Fitting a minibinder to a bacterial RiboL-PSP-HEPN domain-containing protein

The chemical problem at this site was how to cover a mixed surface. Aromatic and aliphatic side chains lay among charged ones, across helices and loops, and a binder had to bury the greasy parts without stranding the polar groups. Our binder was a three-helix miniprotein of 63 residues.

The target: MREFRDYLRYARKYLSSAEDKIQKQEDAEWLLIPAIILAWSAMESFVNNRCNDLSSLPSDMFEMHEKAFLQEKRLRFEDSGANIGKFVLEGNEYQALENKIFFLLSKMGSHDATNLKGGALWQRFKSFKDVRDSLAHPRRDTEIVLTIQVVNDFIETAQELIQVISERIWKMRLDF

The starting binder: SSEEVQALWDEFMRAVFKKIRAGGFNDPEKRKELKKVLQAFLDEFKDGLSPNQISLLEFIISL

Predicted complex (target, then binder):
């Protein structure tokens, strides 16, 4: 249940070890990359688990297509059998992390995704995502410069975004 | 019965989520009370709950 906190804690351990390497004038990139990946995993784990949690709430809170979205399932129309003429949740339909975040913030209250999207936190998230995507899909002529400060900012961005989502859903700040 | 537990789940979680959304976890004493009520429901009805329902209760209790 505390999986995202473990990822953040491990990311910070990698960052601290990278600081030690840099003080010794040693290469630290092999520690900074895992820190970024773990911080991103914390956000993904938190958001995915919250989508599953919300899909378990009473049926009048979410329509069937919203439950399908939250569970990353497809609506399928049954044209035979005992469920003929009904929609069922079957198969996989993956959703981008950004869209899950927008759905959670839009559905759960007075703060909407437009306010987030126009703010400084979202700009930091987009920078974080761009770097993470570049690390996962390296391009031959693209150079990514990683520093302690950049990676620390990504870890803080992950933590702050998790807090925004938690406050929207549960009206409560988390302990980290 | 599983059907009976699911009907209780809907009624229970509607009430609990309403309290949470009203700021029920911001007051430490109300937080303790909500956690006790959540734990009691989990202990009583766990066998009739889905894994996702159990996970949701455990997450809220951990807050």
């Amino acid at each position: 249940m505390r999986e995202f906190r473990d990822y953040l804690r491990y990311a910070r351990k990698y960052l601290s070890s990278a600081e030690d390497k840099i003080q010794k004038q040693e290469d630290a990139e092999w520690l900074l990359i895992p820190a970024i990946i773990l911080a991103w995993s914390a956000m993904e784990s938190f958001v995915n688990n919250r989508c599953n949690d919300l899909s378990s709430l009473p049926s009048d809170m979410f329509e069937m297509h919203e439950k399908a979205f939250l569970q990353e399932k497809r609506l399928r129309f049954e044209d035979s059998g005992a469920n003929i003429g009904k929609f069922v949740l079957e198969g996989n339909e993956y959703q981008a992390l950004e869209n899950k975040i927008f759905f959670l913030l839009s559905k759960m209250g007075s703060h909407d995704a437009t306010n987030l999207k126009g703010g400084a936190l979202w700009q930091r998230f987009k920078s974080f995502k761009d770097v993470r995507d570049s690390l996962a899909h390296p391009r031959r002529d693209t150079e990514i410069v990683l520093t302690i400060q950049v990676v620390n900012d990504f870890i803080e961005t992950a933590q702050e975004l998790i807090q925004v989502i938690s406050e929207r859903i549960w009206k409560m700040r988390l302990d980290f | 019965s599983s059907e009976e537990v699911q009907a209780l789940w809907d009624e229970f979680m509607r009430a609990v989520f309403k309290k949470i959304r009203a700021g029920g976890f911001n007051d430490p004493e109300k937080r303790k009370e909500l956690k006790k009520v959540l734990q009691a429901f989990l202990d009583e009805f766990k066998d009739g709950l889905s894994p996702n329902q159990i996970s949701l209760l455990e997450f809220i209790i951990s807050l």

Nothing was measured at the bench, so every structure and outcome here was computed. Each candidate was made from the working design, the best one up to that point, and compared with it.

1. The bottom line on Phe59Leu was poorer predicted binding. The phenyl ring on the binder's third helix had rested against the target's Met1, Phe46, Arg50 and Trp170. With leucine, the complex could not be modelled reliably, so we could only infer that the smaller, nonaromatic side chain filled that space less well. We kept Phe59.

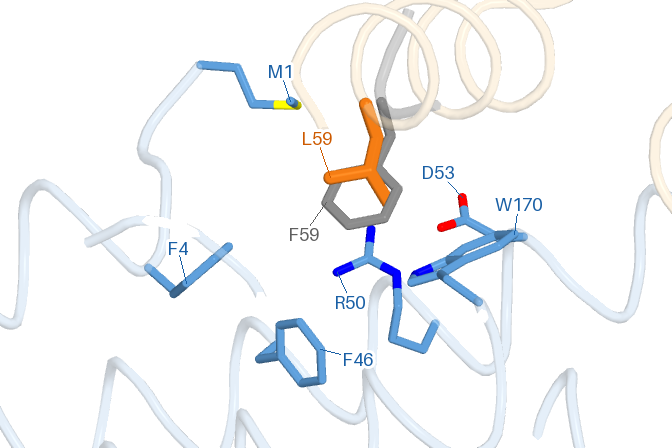
Phe59Leu near the target's Phe46, Arg50 and Trp170, with the old side chain in gray, the new one in orange and target residues in blue. Dashes in these pictures mark polar contacts in a single prediction; the text follows the consensus of the predictions, so the two can differ.

2. In the Gln53Asn/Leu56Lys variant, predicted recognition of the target was far poorer. On the third helix, Gln53 had only grazed the target's Ser56, while Leu56 had leaned on the target's Asp53. A lysine beside an aspartate might sound attractive, but no dependable arrangement of the complex emerged. We dropped both changes without learning which did the damage.

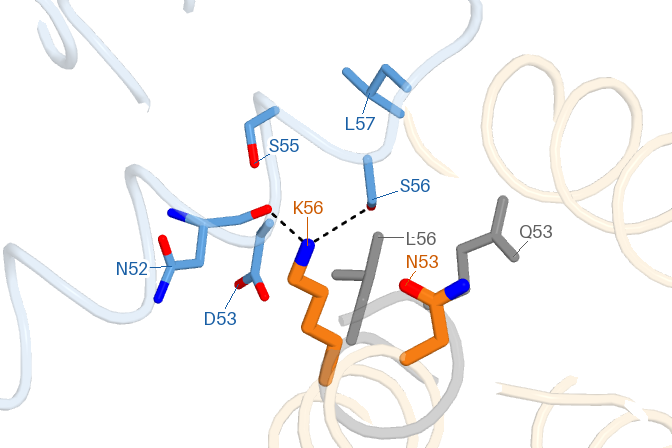
Gln53Asn/Leu56Lys near the target's Asp53, Ser56 and Leu57.

3. Met13Ile, when placed in the working design, left predicted binding about where it was. Methionine on the first helix had touched the target's Pro58, and the branched isoleucine reached Leu57 as well. Either nonpolar side chain apparently suited this loop, and Met13 stayed.

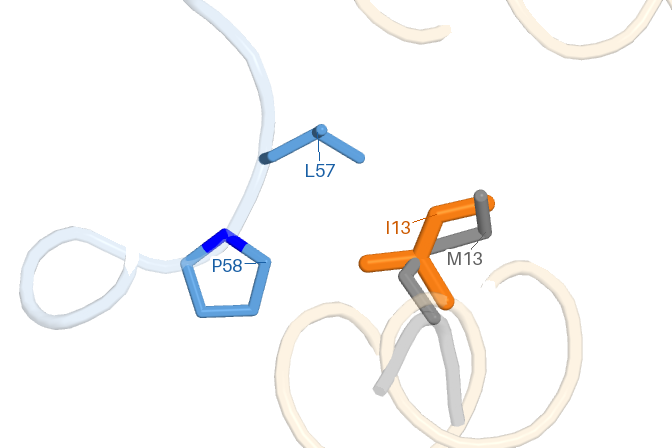
Met13Ile beside the target's Leu57 and Pro58.

4. For Asn26Asp, the verdict was predicted binding essentially unaffected. This binder loop residue had just brushed the target's Lys171 and Met172, and as aspartate it formed a hydrogen bond to the backbone of Arg173. The new bond brought no evident gain, perhaps because water competed for the same groups, so we retained asparagine.

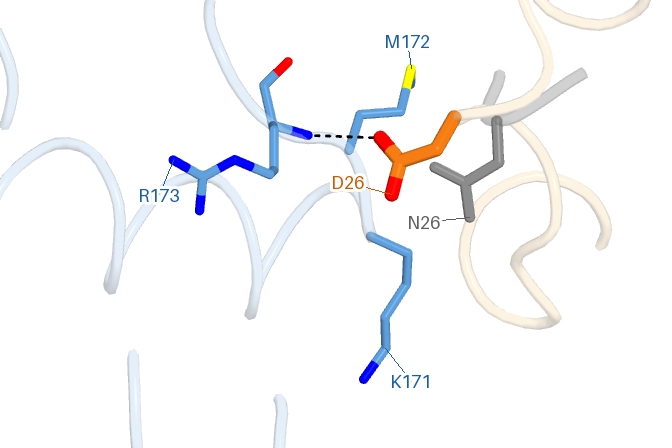
Asn26Asp beside the target's Lys171, Met172 and Arg173.

5. With Arg21Lys, modelled recognition of the target was poorer. Arginine on the first helix had lain against the target's Met108 and hydrogen-bonded to the backbones of Met108, Arg168 and Ile169, despite the like charge of Lys171 nearby. Lysine kept the charge but held no lasting contact. That suggested the reach and forked shape of arginine mattered, and it remained.

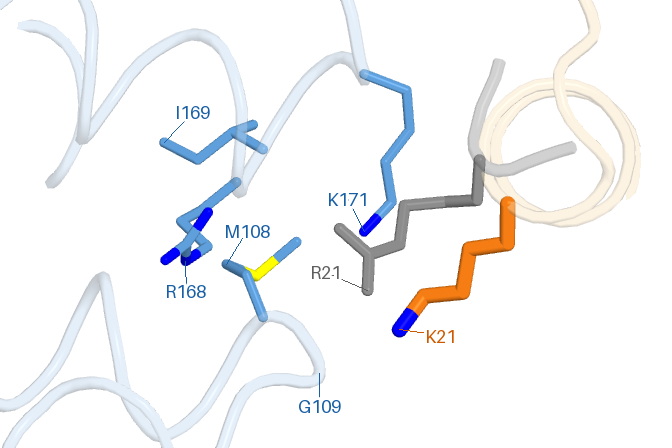
Arg21Lys near the target's Met108, Arg168, Ile169 and Lys171.

6. Leu63Phe shifted predicted binding strongly in our favor. The binder's last residue had sat against the target's Trp170, Met172 and Leu174, and the ring extended that contact to Arg173. Elsewhere, the binder's Leu34 met Met172, and its Ser62 hydrogen-bonded to the target's Arg5. A broad aromatic face probably seated this end of the binder more snugly. This became the working design.

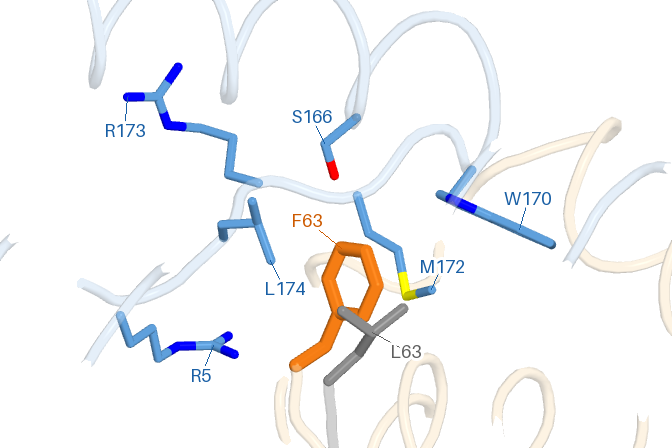
Leu63Phe among the target's Trp170, Met172, Arg173 and Leu174.

7. Phe25Met came down to poorer predicted binding. Both versions of this loop residue touched the target's Met172, but the surroundings changed. The binder's Asn26, which by now bonded to the backbone of Arg173, switched to that of Lys171, while Leu34 left Met172 and Phe59 left the target's Phe4. The rigid ring may have organized its neighbors better than a flexible chain could, and we kept it.

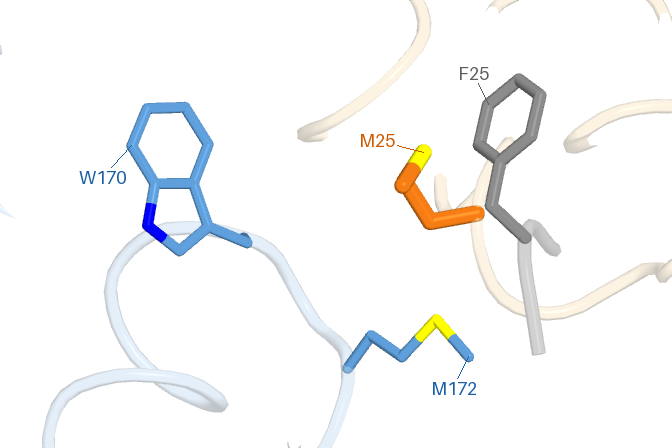
Phe25Met beside the target's Trp170 and Met172.

8. In the Phe25Ile variant, computed recognition was far poorer. Isoleucine also touched the target's Met172, yet Asn26 again lost Arg173, Leu34 again lost Met172, and the binder's Trp9 no longer rested on the target's Ser56. Nonpolar character alone seemed insufficient here, so Phe25 stayed.

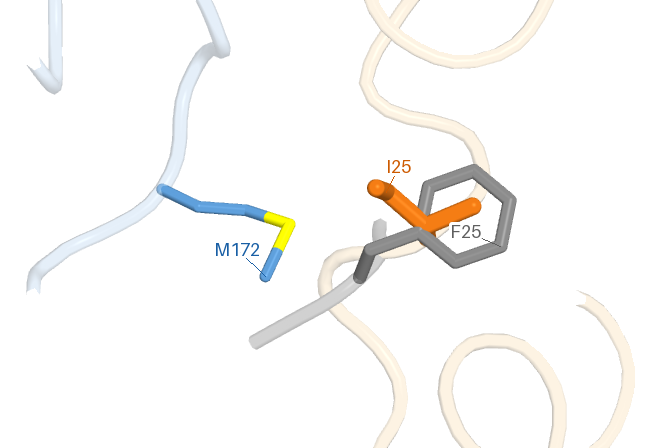
Phe25Ile beside the target's Met172.

9. Asp10Val/Met13Trp, introduced into the working design, shifted predicted binding unfavorably. Valine touched the target's Pro58 as aspartate had, and tryptophan spread from Pro58 onto Leu57 and Trp170. The wider contact did not explain the loss, nor could we separate the two first-helix changes. Neither went forward.

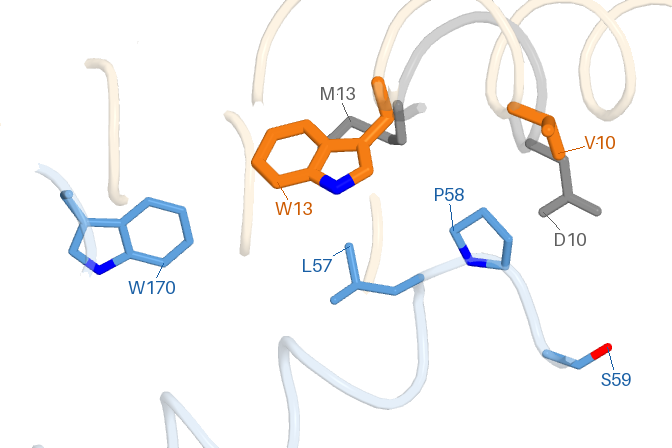
Asp10Val/Met13Trp near the target's Leu57, Pro58 and Trp170.

10. The bottom line on Trp9His/Phe59Asp was much poorer predicted binding. Trp9 had covered the target's Ser56 and hydrogen-bonded to its backbone, whereas histidine hardly reached it. Phe59 had nestled among the target's Phe4, Phe46, Arg50, Trp170 and Leu174. Aspartate traded that packing for a salt bridge to Arg50 and sat close to the like charge of Asp53. The ion pair was probably poor compensation for the ring, though either change could have contributed, and we discarded both.

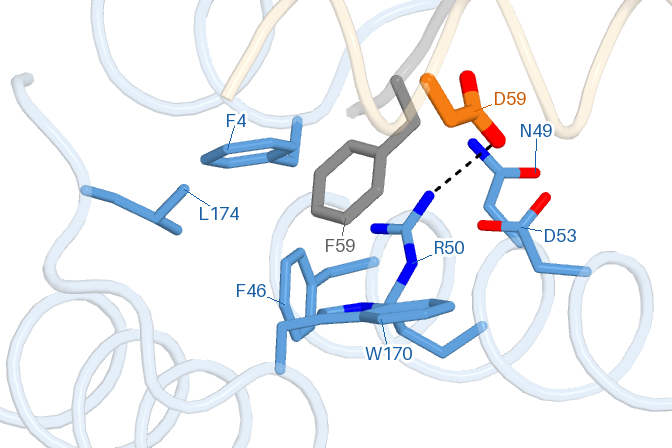
Phe59Asp among the target's Phe46, Arg50, Asp53 and Trp170.

11. In the Phe17Trp variant, predicted recognition was better. Phenylalanine on the first helix had contacted the target's Leu57, Met61, Met108 and Trp170. The indole kept them all and added Leu54 and Ile169, which suggested a hydrophobic pocket with room to spare. Although Trp9 eased off the target's Ser56 and Leu56 off Trp170, Phe63 now reached the target's Ser166. We carried Trp17 forward.

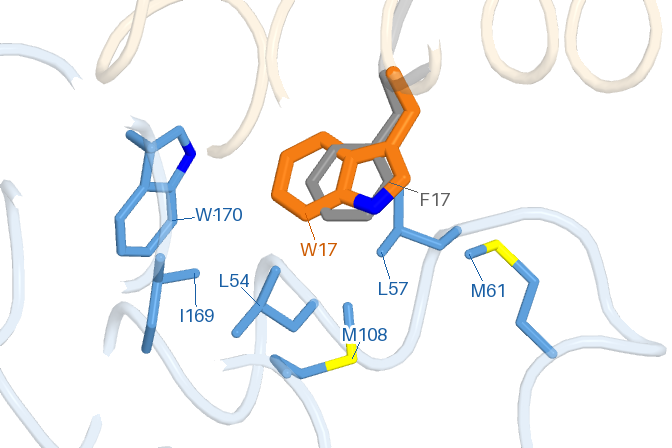
Phe17Trp among the target's Leu54, Leu57, Met61, Met108, Ile169 and Trp170.

12. Ser55Glu/Phe63Ile moved predicted binding sharply the wrong way. Ser55 on the third helix had hydrogen-bonded to the target's Asp53, while glutamate, plausibly repelled by that acid, found no stable partner. Isoleucine gave up the target's Ser166 and Arg173, and the binder's Asn26 and Arg31 both lost their bonds to the Arg173 backbone. Either change could have been costly, and both were set aside.

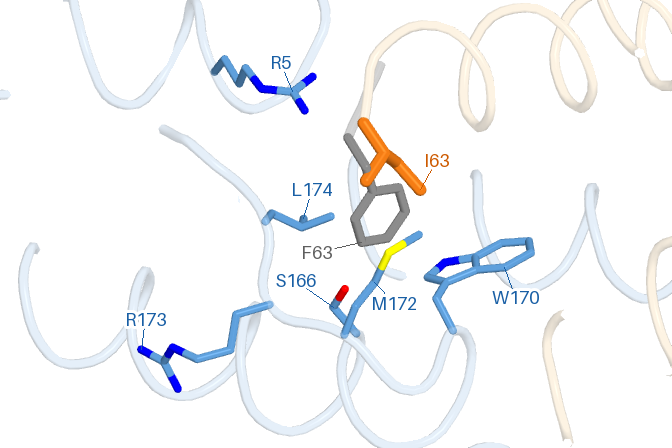
Phe63Ile near the target's Ser166, Trp170, Met172, Arg173 and Leu174.

13. For Phe45Tyr/Ile60Gln, the upshot was improved predicted binding. Position 45 on the second helix made no sustained target contact in either form. On the third helix, glutamine preserved isoleucine's packing against the target's Trp170 and added a hydrogen bond to it. That was the more visible explanation, but no candidate tested it alone. Trp9 also settled back on the target's Ser56, while Arg21 lost its bonds to the backbones of Met108, Arg168 and Ile169. Both changes entered the working design.

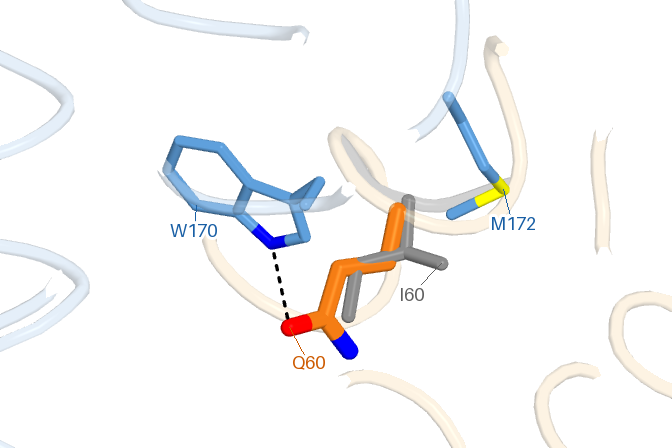
Ile60Gln beside the target's Trp170 and Met172.

14. With Asn52Ser/Phe63Leu, modelled recognition was poorer. The binder's Asn52 had hydrogen-bonded to the backbone of the target's own Asn52, and serine still bonded to that residue. Leucine, however, held only the target's Trp170 and Met172, losing Ser166, Arg173 and Leu174, and the binder's bonds to the Arg173 backbone disappeared. This fitted the earlier preference for phenylalanine, although serine may have shared the blame. We kept neither.

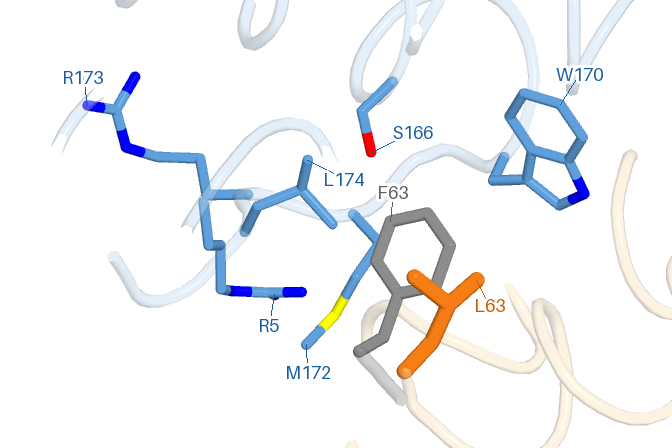
Phe63Leu near the target's Ser166, Trp170, Met172, Arg173 and Leu174.

15. Met13Thr, when placed in the working design, left predicted binding much as it was. Methionine by now touched the target's Leu57 and Pro58, and the shorter threonine touched only Pro58. Asn26 and Arg31 also let go of Arg173, and Leu34 of Met172, without evident cost. Losing those contacts therefore could not, by itself, explain the earlier setbacks. Met13 remained.

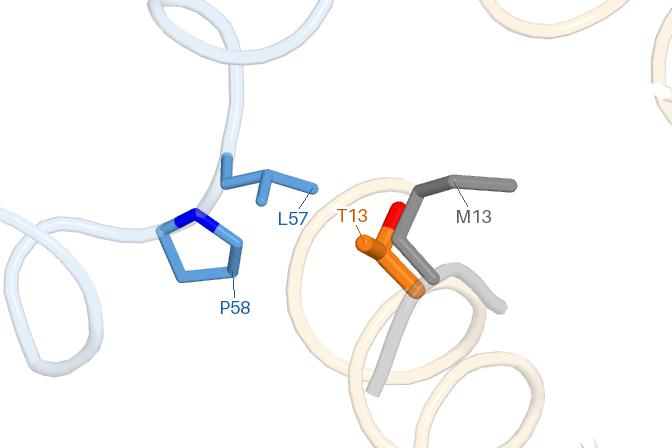
Met13Thr beside the target's Leu57 and Pro58.

16. The bottom line on Asp10Glu/Glu58Asn was predicted binding about unchanged. The longer acid at position 10 stayed on the target's Pro58 and added a hydrogen bond to the Ser59 backbone. Position 58, on the third helix, went from no regular contact to skimming the target's Met1. Arg21 even recovered its former backbone bonds, but these additions brought no net benefit, and we did not adopt the pair.

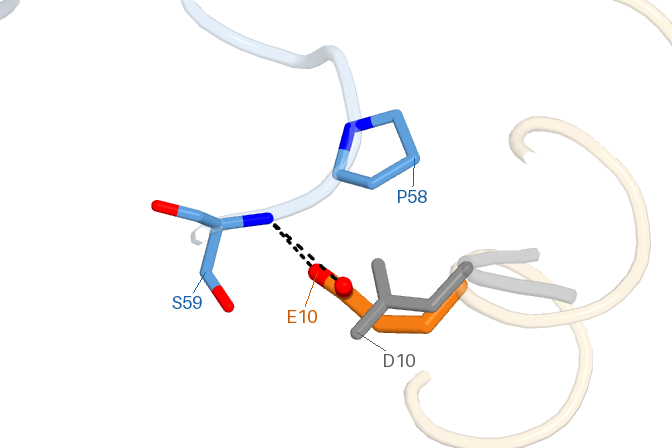
Asp10Glu beside the target's Pro58 and Ser59.

17. In the Asn26Ser/Leu56Val variant, predicted recognition was poorer. Serine bonded to the backbone of the target's Lys171 instead of Arg173. Leucine had spanned the target's Asp53 and Leu57, but valine reached only Asp53, and Trp9 slipped off the target's Ser56. Shortening either side chain might have loosened the fit, so the working design stood.

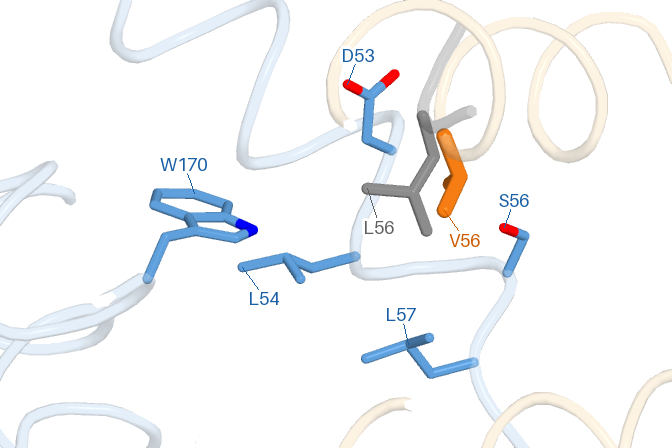
Leu56Val near the target's Asp53, Ser56 and Leu57.

The best design overall was candidate 13, which carried Phe17Trp/Phe45Tyr/Ile60Gln/Leu63Phe. It had a confidently modelled interface and was predicted to bind far better than the starting binder.

Its sequence was: SSEEVQALWDEFMRAVWKKIRAGGFNDPEKRKELKKVLQAFLDEYKDGLSPNQISLLEFQISF

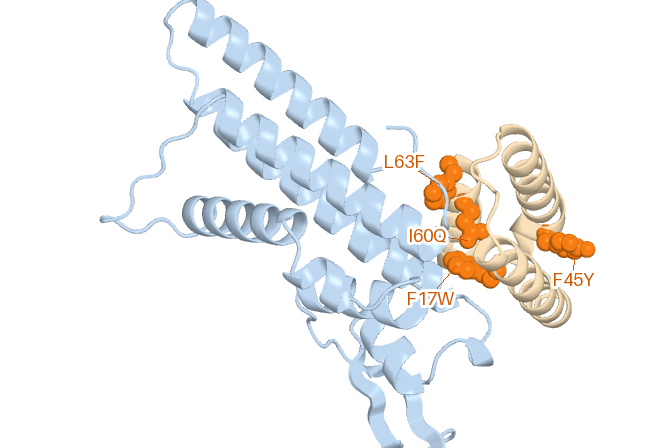
The final complex, with the target in pale blue, the binder in pale orange and side chains that differ from the start as orange spheres.

So what did this target want from a binder? Above all, the predictions favored aromatic side chains around its Trp170 and the following loop. They preferred tryptophan at binder position 17, in the pocket lined by Leu54, Leu57, Met61, Met108 and Ile169. They favored phenylalanine at 59 against Phe46 and Arg50, at 63 along Trp170 to Leu174, and at 25 on Met172.

Around that core, arginine was preferred to lysine at 21, even though its particular hydrogen bonds came and went. Glutamine at 60, able both to pack and to hydrogen-bond against Trp170, was favored in company with Tyr45. Trp9, Ser55 and Leu56, facing the target's Asp53 to Leu57 stretch, looked worth keeping, though each was only changed as part of a pair. Position 13 tolerated isoleucine or threonine, and position 26 aspartate.

The predictions argued against replacing the interface rings with aliphatic side chains and, less cleanly, against acids at binder positions 55 and 59, near the target's Asp53. An extra hydrogen bond or a wider contact did not guarantee a gain, and the clearest predicted improvements came from larger rings at 17 and 63, where the target's nonpolar surface seemed to have room for them.